How does a small antibody domain hold on to a surface where short helices and loops mix acids, amides and lysines with a few nonpolar side chains? Any polar group it covers gives up water and needs a new partner, while the nonpolar spots call for a close fit. That was the problem posed by NapF, a ferredoxin-type protein from Gallibacterium. All structures and outcomes here were computed, and none was checked by experiment.

The target, possibly one domain of the protein: MQNIDLSRRKFLSGKIREATTVVNKKTILPPWADSEIFFQQCTQCGDCIAQCETQVLIKDERGFPQVSFQQAECTFCQKCVEACQQPIFRPTTTEAWQHKISIADNCLTNKQVECRSCQDSCEWRAIFFKPMLGKVAQPQLDLQSCNGCGACVAACPVQAISMLVQNQI

The starting nanobody: QVQLQESGGGLVQAGGSLRLSCAASGITVSTNAGAWYRQTPGKQRERIAIILRSGSTSYVDSVKGRFTISRDDAKNTMYLQMNSLIPEDTAVYYCNLLDIQTRRNPQFWGRGTQVTVSS

We number each chain sequentially, without an antibody scheme. At the start, the binder's framework Arg47 formed a salt bridge with target Glu53 and hydrogen-bonded to target Ala50 and Gln51. The CDR2 loop lay against target Asp47, Ala50 and Gln51, while CDR3 reached target Ile49, Gln55, Lys59 and Glu61. This design was the first baseline, the best so far, on which a script made edits to the binder.

We began with p.Leu52Ile and p.Leu98Ile. The predicted outcome was a loss of affinity. Binder Leu52 in CDR2 had rested on target Asp47 and Gln51, and Leu98 in CDR3 on target Ile49 and Ala50. The variant found no reliable pose. Isoleucine branches closer to the backbone, which may have spoiled either fit.

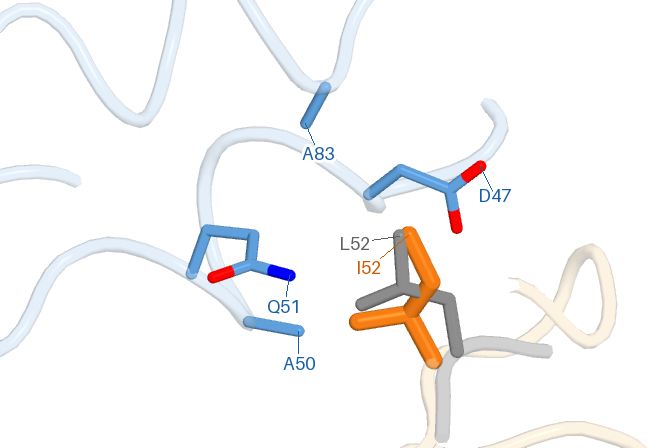
The p.Leu52Ile edit near target Asp47 and Gln51, with the old side chain gray, the new one orange and target residues blue. Each close-up shows one of several predicted models, with close polar atoms joined by dashes; a bond that most other predictions lack is treated as absent in the text.

If p.Thr102Ser and p.Asn105Ser were made in CDR3, the binder was predicted to bind better. Binder Thr102 had lacked a steady partner, while Asn105 had leaned on target Ile49 and hydrogen-bonded to the Lys59 backbone. Both serines merely grazed Lys59, and Ser105 also Ile49. The contacts did not explain the gain, but this became the baseline.

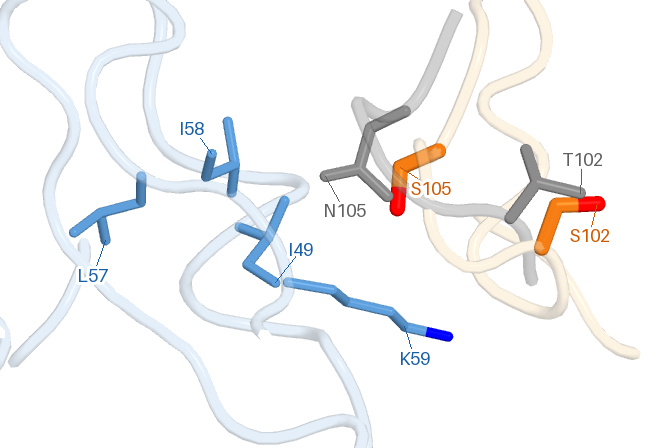
The p.Asn105Ser and p.Thr102Ser edits near target Ile49 and Lys59.

Together, p.Ile50Asp, p.Ser56Leu and p.Leu98Val sharply decreased predicted affinity. Binder Ile50 in CDR2 had covered target Ala50 and Gln51, and Ser56 had brushed target Gln85. No dependable pose remained. Burying a carboxylate is costly, and valine shortened the reach of position 98, so either could have contributed.

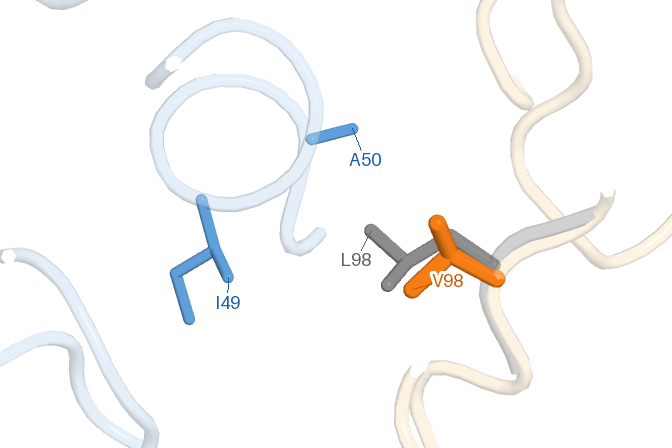
The p.Leu98Val edit on the earlier pose, near target Ile49 and Ala50.

For p.Ser102Ile and p.Ser105Asn, the computed call was that binding went down. Binder Asn105 recovered its contact with target Ile49 and its bond to the Lys59 backbone, while Ile102 had no steady partner. An added hydrogen bond did not guarantee a better design.

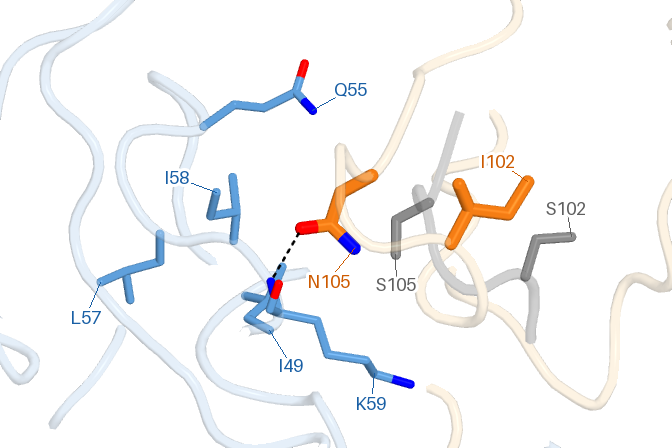
The p.Ser105Asn and p.Ser102Ile edits near target Ile49 and Lys59.

Predicted binding with p.Ser102Leu and p.Ser105Leu worsened greatly. The serines had sat lightly beside target Lys59, and with leucines the binder could not be placed reliably. Perhaps one leucine crowded the loop.

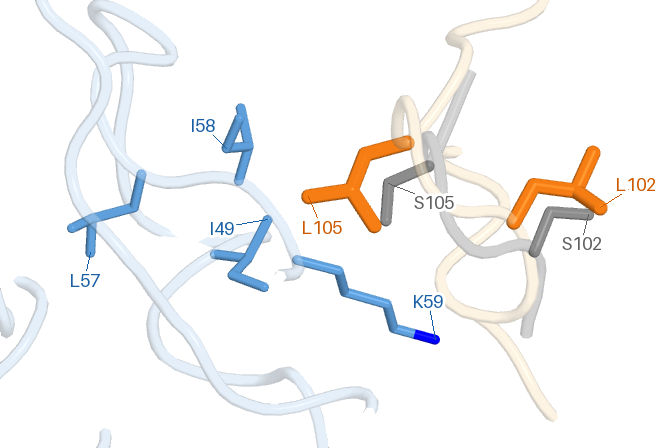
The p.Ser105Leu and p.Ser102Leu edits on the earlier pose, near target Ile49 and Lys59.

Next came p.Ala33Val, p.Ile50Leu and p.Leu52Phe, with a large predicted loss of affinity. Binder Ala33 in CDR1 had skimmed target Ala50, beside the contacts of Ile50 and Leu52 with target Gln51. The pose became uncertain. All three stayed nonpolar, which suggested a problem of size or shape.

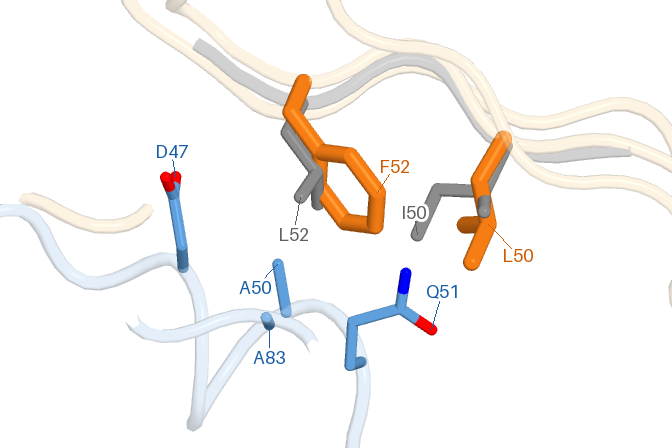
The p.Leu52Phe and p.Ile50Leu edits on the earlier pose, near target Asp47, Ala50 and Gln51.

Given p.Ile50Asp, p.Ser56Asp and p.Leu98Phe, the binder was expected to bind far worse. No convincing complex emerged. Two acids now stood in a loop facing target Asp47, and a ring replaced the leucine on target Ile49 and Ala50. Repulsion and crowding were both plausible.

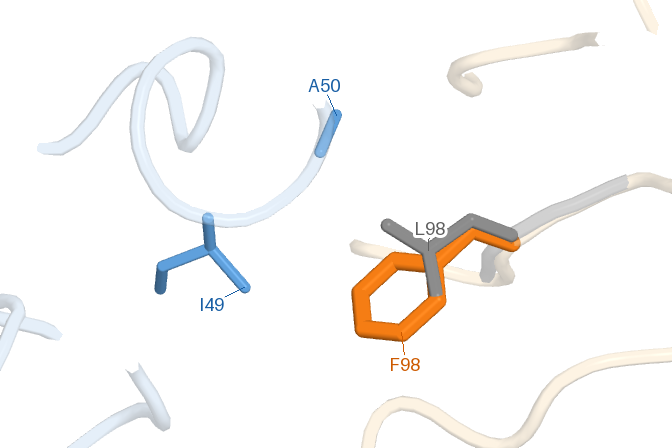
The p.Leu98Phe edit on the earlier pose, near target Ile49 and Ala50.

Within the binder, p.Ala33Pro and p.Ser105Tyr greatly reduced modelled affinity. Light contacts with target Ala50, Ile49 and Lys59 gave way to an unresolved pose. Proline restricts the backbone, and tyrosine may have been too large for its place.

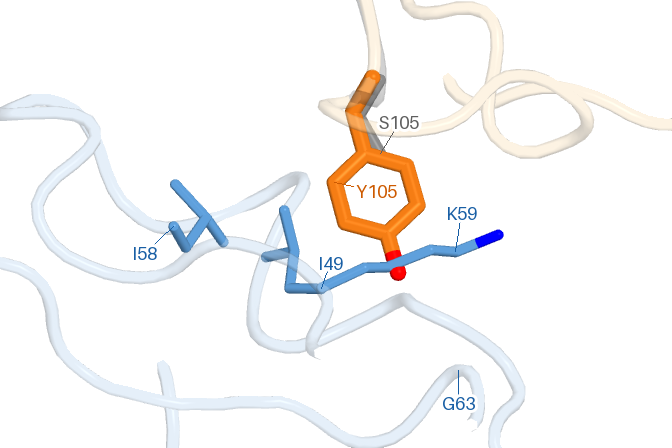
The p.Ser105Tyr edit on the earlier pose, near target Ile49 and Lys59.

The call for p.Ser56Asn, p.Ser58Phe and p.Ser102Trp was that predicted binding went up. Binder position 58 in CDR2 traded a hydrogen bond to target Gln51 for ring contact with Gln51, Glu82 and Ala83. Binder Asn56 brushed target Ala83 and Gln85, and Trp102 only grazed target Lys59. As the pose shifted, binder Leu52 reached target Ala83, Arg103 met target Ile58, and Arg53 left target Cys45 to bond with Asp47 through its own backbone. The broader packing may have helped, and all three edits entered the baseline.

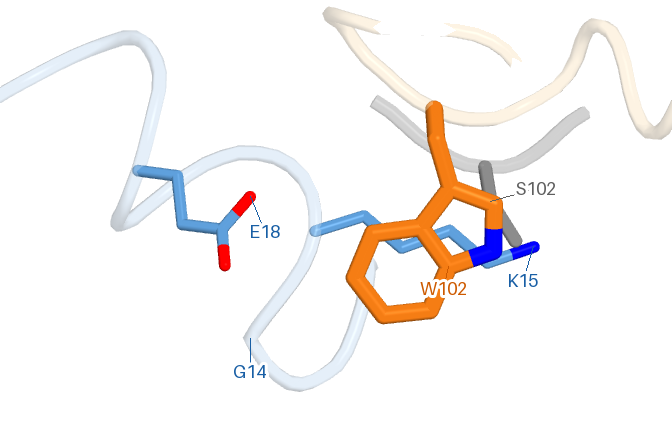
The p.Ser102Trp edit near target Gly14, Lys15 and Glu18, with the old binder laid onto the new pose.

Modelled binding with p.Leu98Ile, p.Arg103Thr and p.Arg104Tyr worsened steeply. Binder Leu98 had rested on target Ala50. Both CDR3 arginines had lain against target Ile58, with Arg103 hydrogen-bonded to target Lys59 and Arg104 to target Ser68. No firm pose survived, perhaps because the replacements lacked arginine's flexible reach and charge.

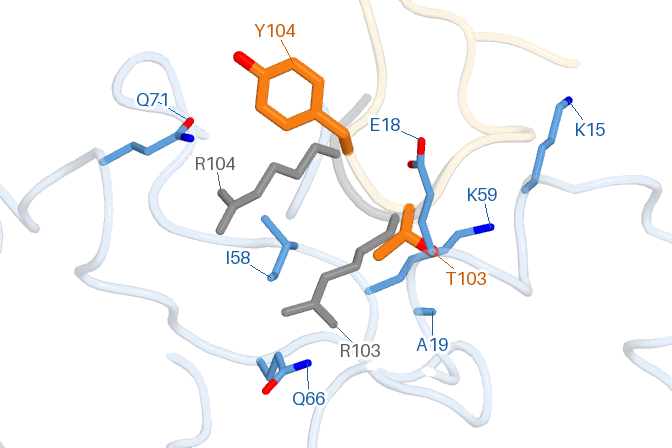
The p.Arg103Thr and p.Arg104Tyr edits on the earlier pose, near target Ile58 and Lys59.

Then came p.Ile50Val, p.Leu52Val and p.Arg53Leu, and the predicted outcome was a large loss. Binder Ile50 had only light contacts by now, but Leu52 had spanned target Asp47, Gln51 and Ala83. The variant had no trustworthy placement. Valine may have fallen short, and losing Arg53 removed a positive charge near target Asp47.

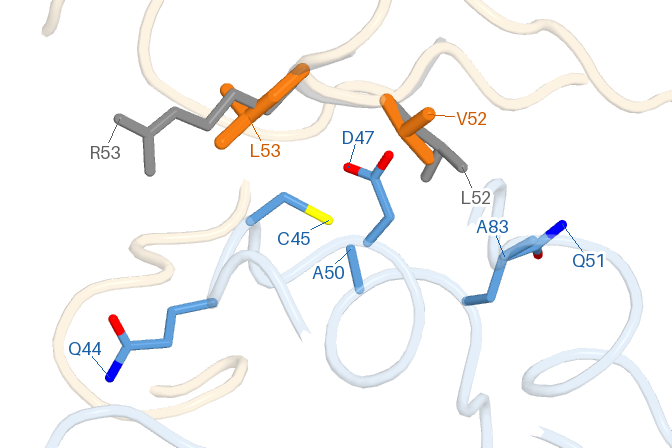
The p.Leu52Val and p.Arg53Leu edits on the earlier pose, near target Asp47, Gln51 and Ala83.

If p.Leu52Lys, p.Arg53Tyr and p.Ser54Thr were made, the binder was predicted to bind much worse. All three CDR2 positions had touched target Asp47, Ser54 through a hydrogen bond. Lysine might seem a natural partner for that acid, but it displaced a nonpolar contact, and no credible pose was found.

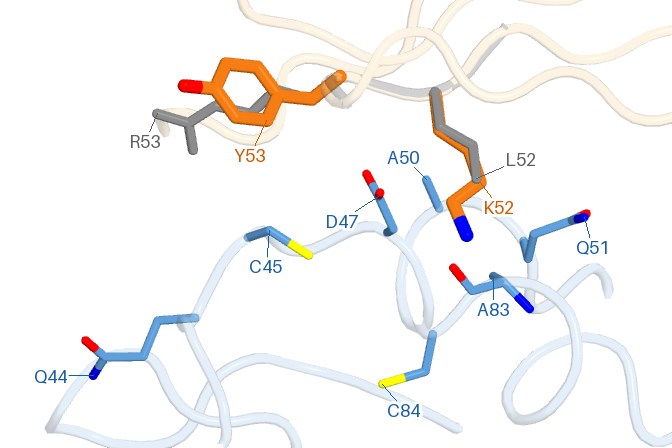
The p.Leu52Lys and p.Arg53Tyr edits on the earlier pose, near target Asp47 and Gln51.

The combination of p.Leu52Trp, p.Asp99Leu and p.Arg104His strongly decreased predicted affinity, leaving the pose undefined. Tryptophan may have overfilled the space by target Asp47 and Ala83, and histidine may have missed target Ile58 and Ser68. Binder Asp99 had no steady target partner, though it might have supported CDR3.

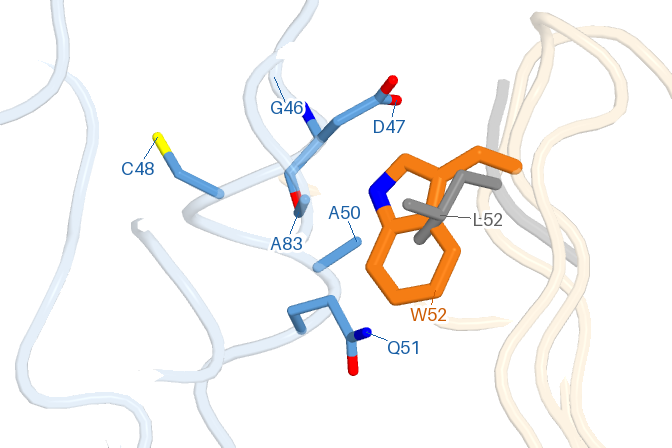
The p.Leu52Trp edit on the earlier pose, near target Asp47, Gln51 and Ala83.

With p.Ala33Leu, p.Ile50Thr and p.Ser105Leu, the computed call was sharply down. Binder positions 33 and 50 had skimmed target Ala50, and the Ser105 backbone had bonded to target Gln55. The binder now docked differently, with Leu33 on target Thr75, Thr50 near target Glu53, and Leu105 on target Phe76 and Trp124. These new nonpolar contacts apparently did not replace the old fit.

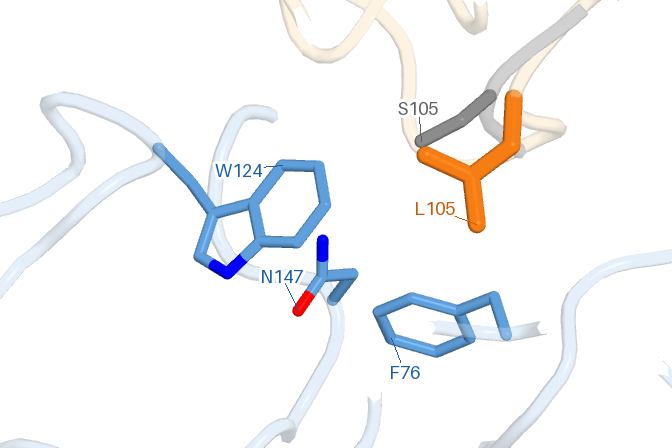
The p.Ser105Leu edit near target Phe76 and Trp124, with the old binder laid onto the new pose.

Predicted binding with p.Phe58Ser, p.Trp102Thr and p.Ser105Asn worsened greatly. These edits restored the starting sequence except for binder Asn56. Ser58 bonded to target Gln51 again, Asn105 returned to target Ile49 and Lys59, and Thr102 had no steady partner. The recently gained contacts with target Ala83, Asp47 and Ile58 disappeared. Asn56 alone evidently could not sustain the gains.

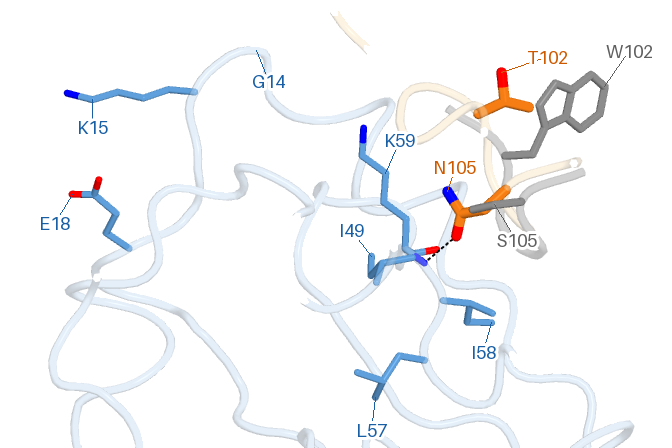
The p.Ser105Asn and p.Trp102Thr edits near target Lys15, Ile49 and Lys59.

For p.Ile50Arg, p.Arg53Glu and p.Phe58Ala, the predicted outcome was a heavy loss of affinity, with no settled pose. The edits put a long cation where isoleucine had skimmed target Ala50, placed an acid by target Asp47, and removed the ring from target Ala83. Either new charge could have been disruptive.

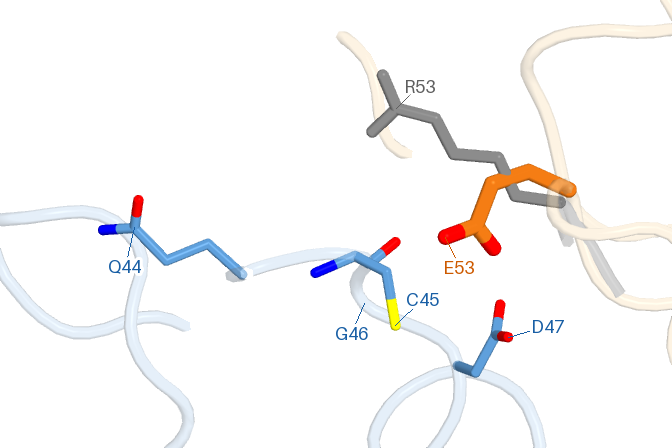
The p.Arg53Glu edit on the earlier pose, near target Cys45 and Asp47.

If p.Phe58Ser, p.Leu98Gln and p.Trp102Ser were made, the binder was expected to bind better. Binder position 98 exchanged nonpolar contact with target Ala50 for a hydrogen bond to target Gln55. Ser58 bonded to target Gln51, and Ser102 grazed target Lys59 as tryptophan had. The pose shifted, adding a bond from the binder's Ser54 backbone to target Asp47, while Arg103 and Arg104 left target Ile58. So neither aromatic ring was essential. Pairing amide with amide may have helped, though no variant isolated Gln98. This became the baseline.

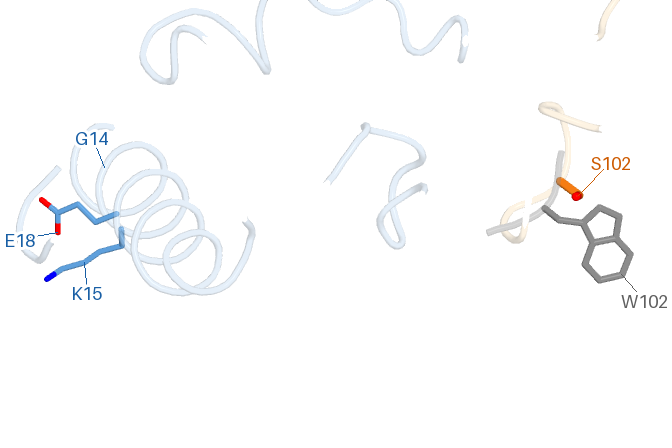
The p.Trp102Ser edit near target Gly14, Lys15 and Glu18.

Within the binder, p.Asn56Ser, p.Gln98Leu and p.Gln107Lys greatly decreased predicted affinity. Asn56 had brushed target Gln85, Gln98 had bonded to target Gln55, and Gln107 in CDR3 had lightly touched that same glutamine. No reliable pose remained. The variant differed from the earlier baseline with the two serine edits only by Lys107, which pointed to the lysine as the disruption.

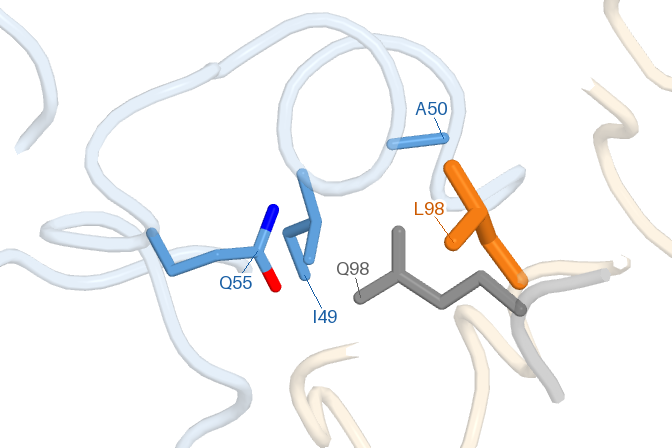
The p.Gln98Leu edit on the earlier pose, near target Ile49, Ala50 and Gln55.

The best design therefore carried p.Ser56Asn, p.Leu98Gln, p.Thr102Ser and p.Asn105Ser. It was predicted to bind far better than the start, with moderate confidence in its interface.

Its sequence: QVQLQESGGGLVQAGGSLRLSCAASGITVSTNAGAWYRQTPGKQRERIAIILRSGNTSYVDSVKGRFTISRDDAKNTMYLQMNSLIPEDTAVYYCNLQDIQSRRSPQFWGRGTQVTVSS

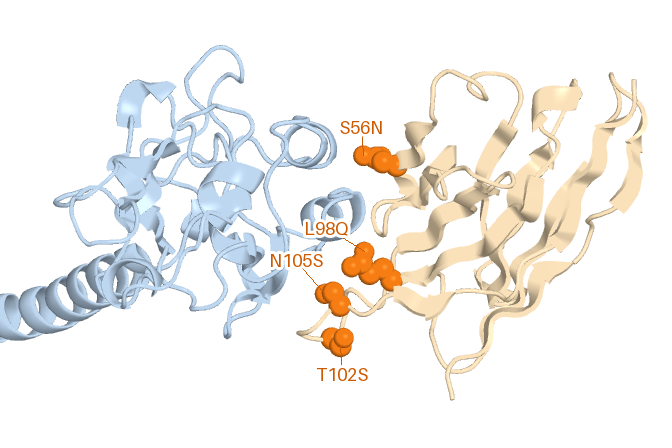
The final complex, with the target pale blue, the binder pale orange and side chains changed from the start as orange spheres.

So what did this target want? The predictions favored a binder whose Arg47 met target Glu53 and Gln51, whose Ile50 and Leu52 fitted against target Gln51, Asp47 and Ala83, and whose Arg53 backbone, Ser54 and Ser58 supplied hydrogen bonds to Asp47 and Gln51. In CDR3, they favored a glutamine at 98 facing target Gln55 and serines at 102 and 105, although tryptophan was tolerated at 102. Binder Ile100 held target Gly46 and Lys59, and Arg103 lay against target Glu61. Arg47 and Ile100 were never edited, so their importance rested on contacts alone.

The predictions disfavored replacing binder Ile50 or Leu52, adding acids to CDR2, enlarging Ala33 or Ser105, and placing lysine at 107. Since the edits came in groups, most of these warnings applied to combinations. Overall, the models favored a compact nonpolar contact surrounded by well-placed hydrogen bonds.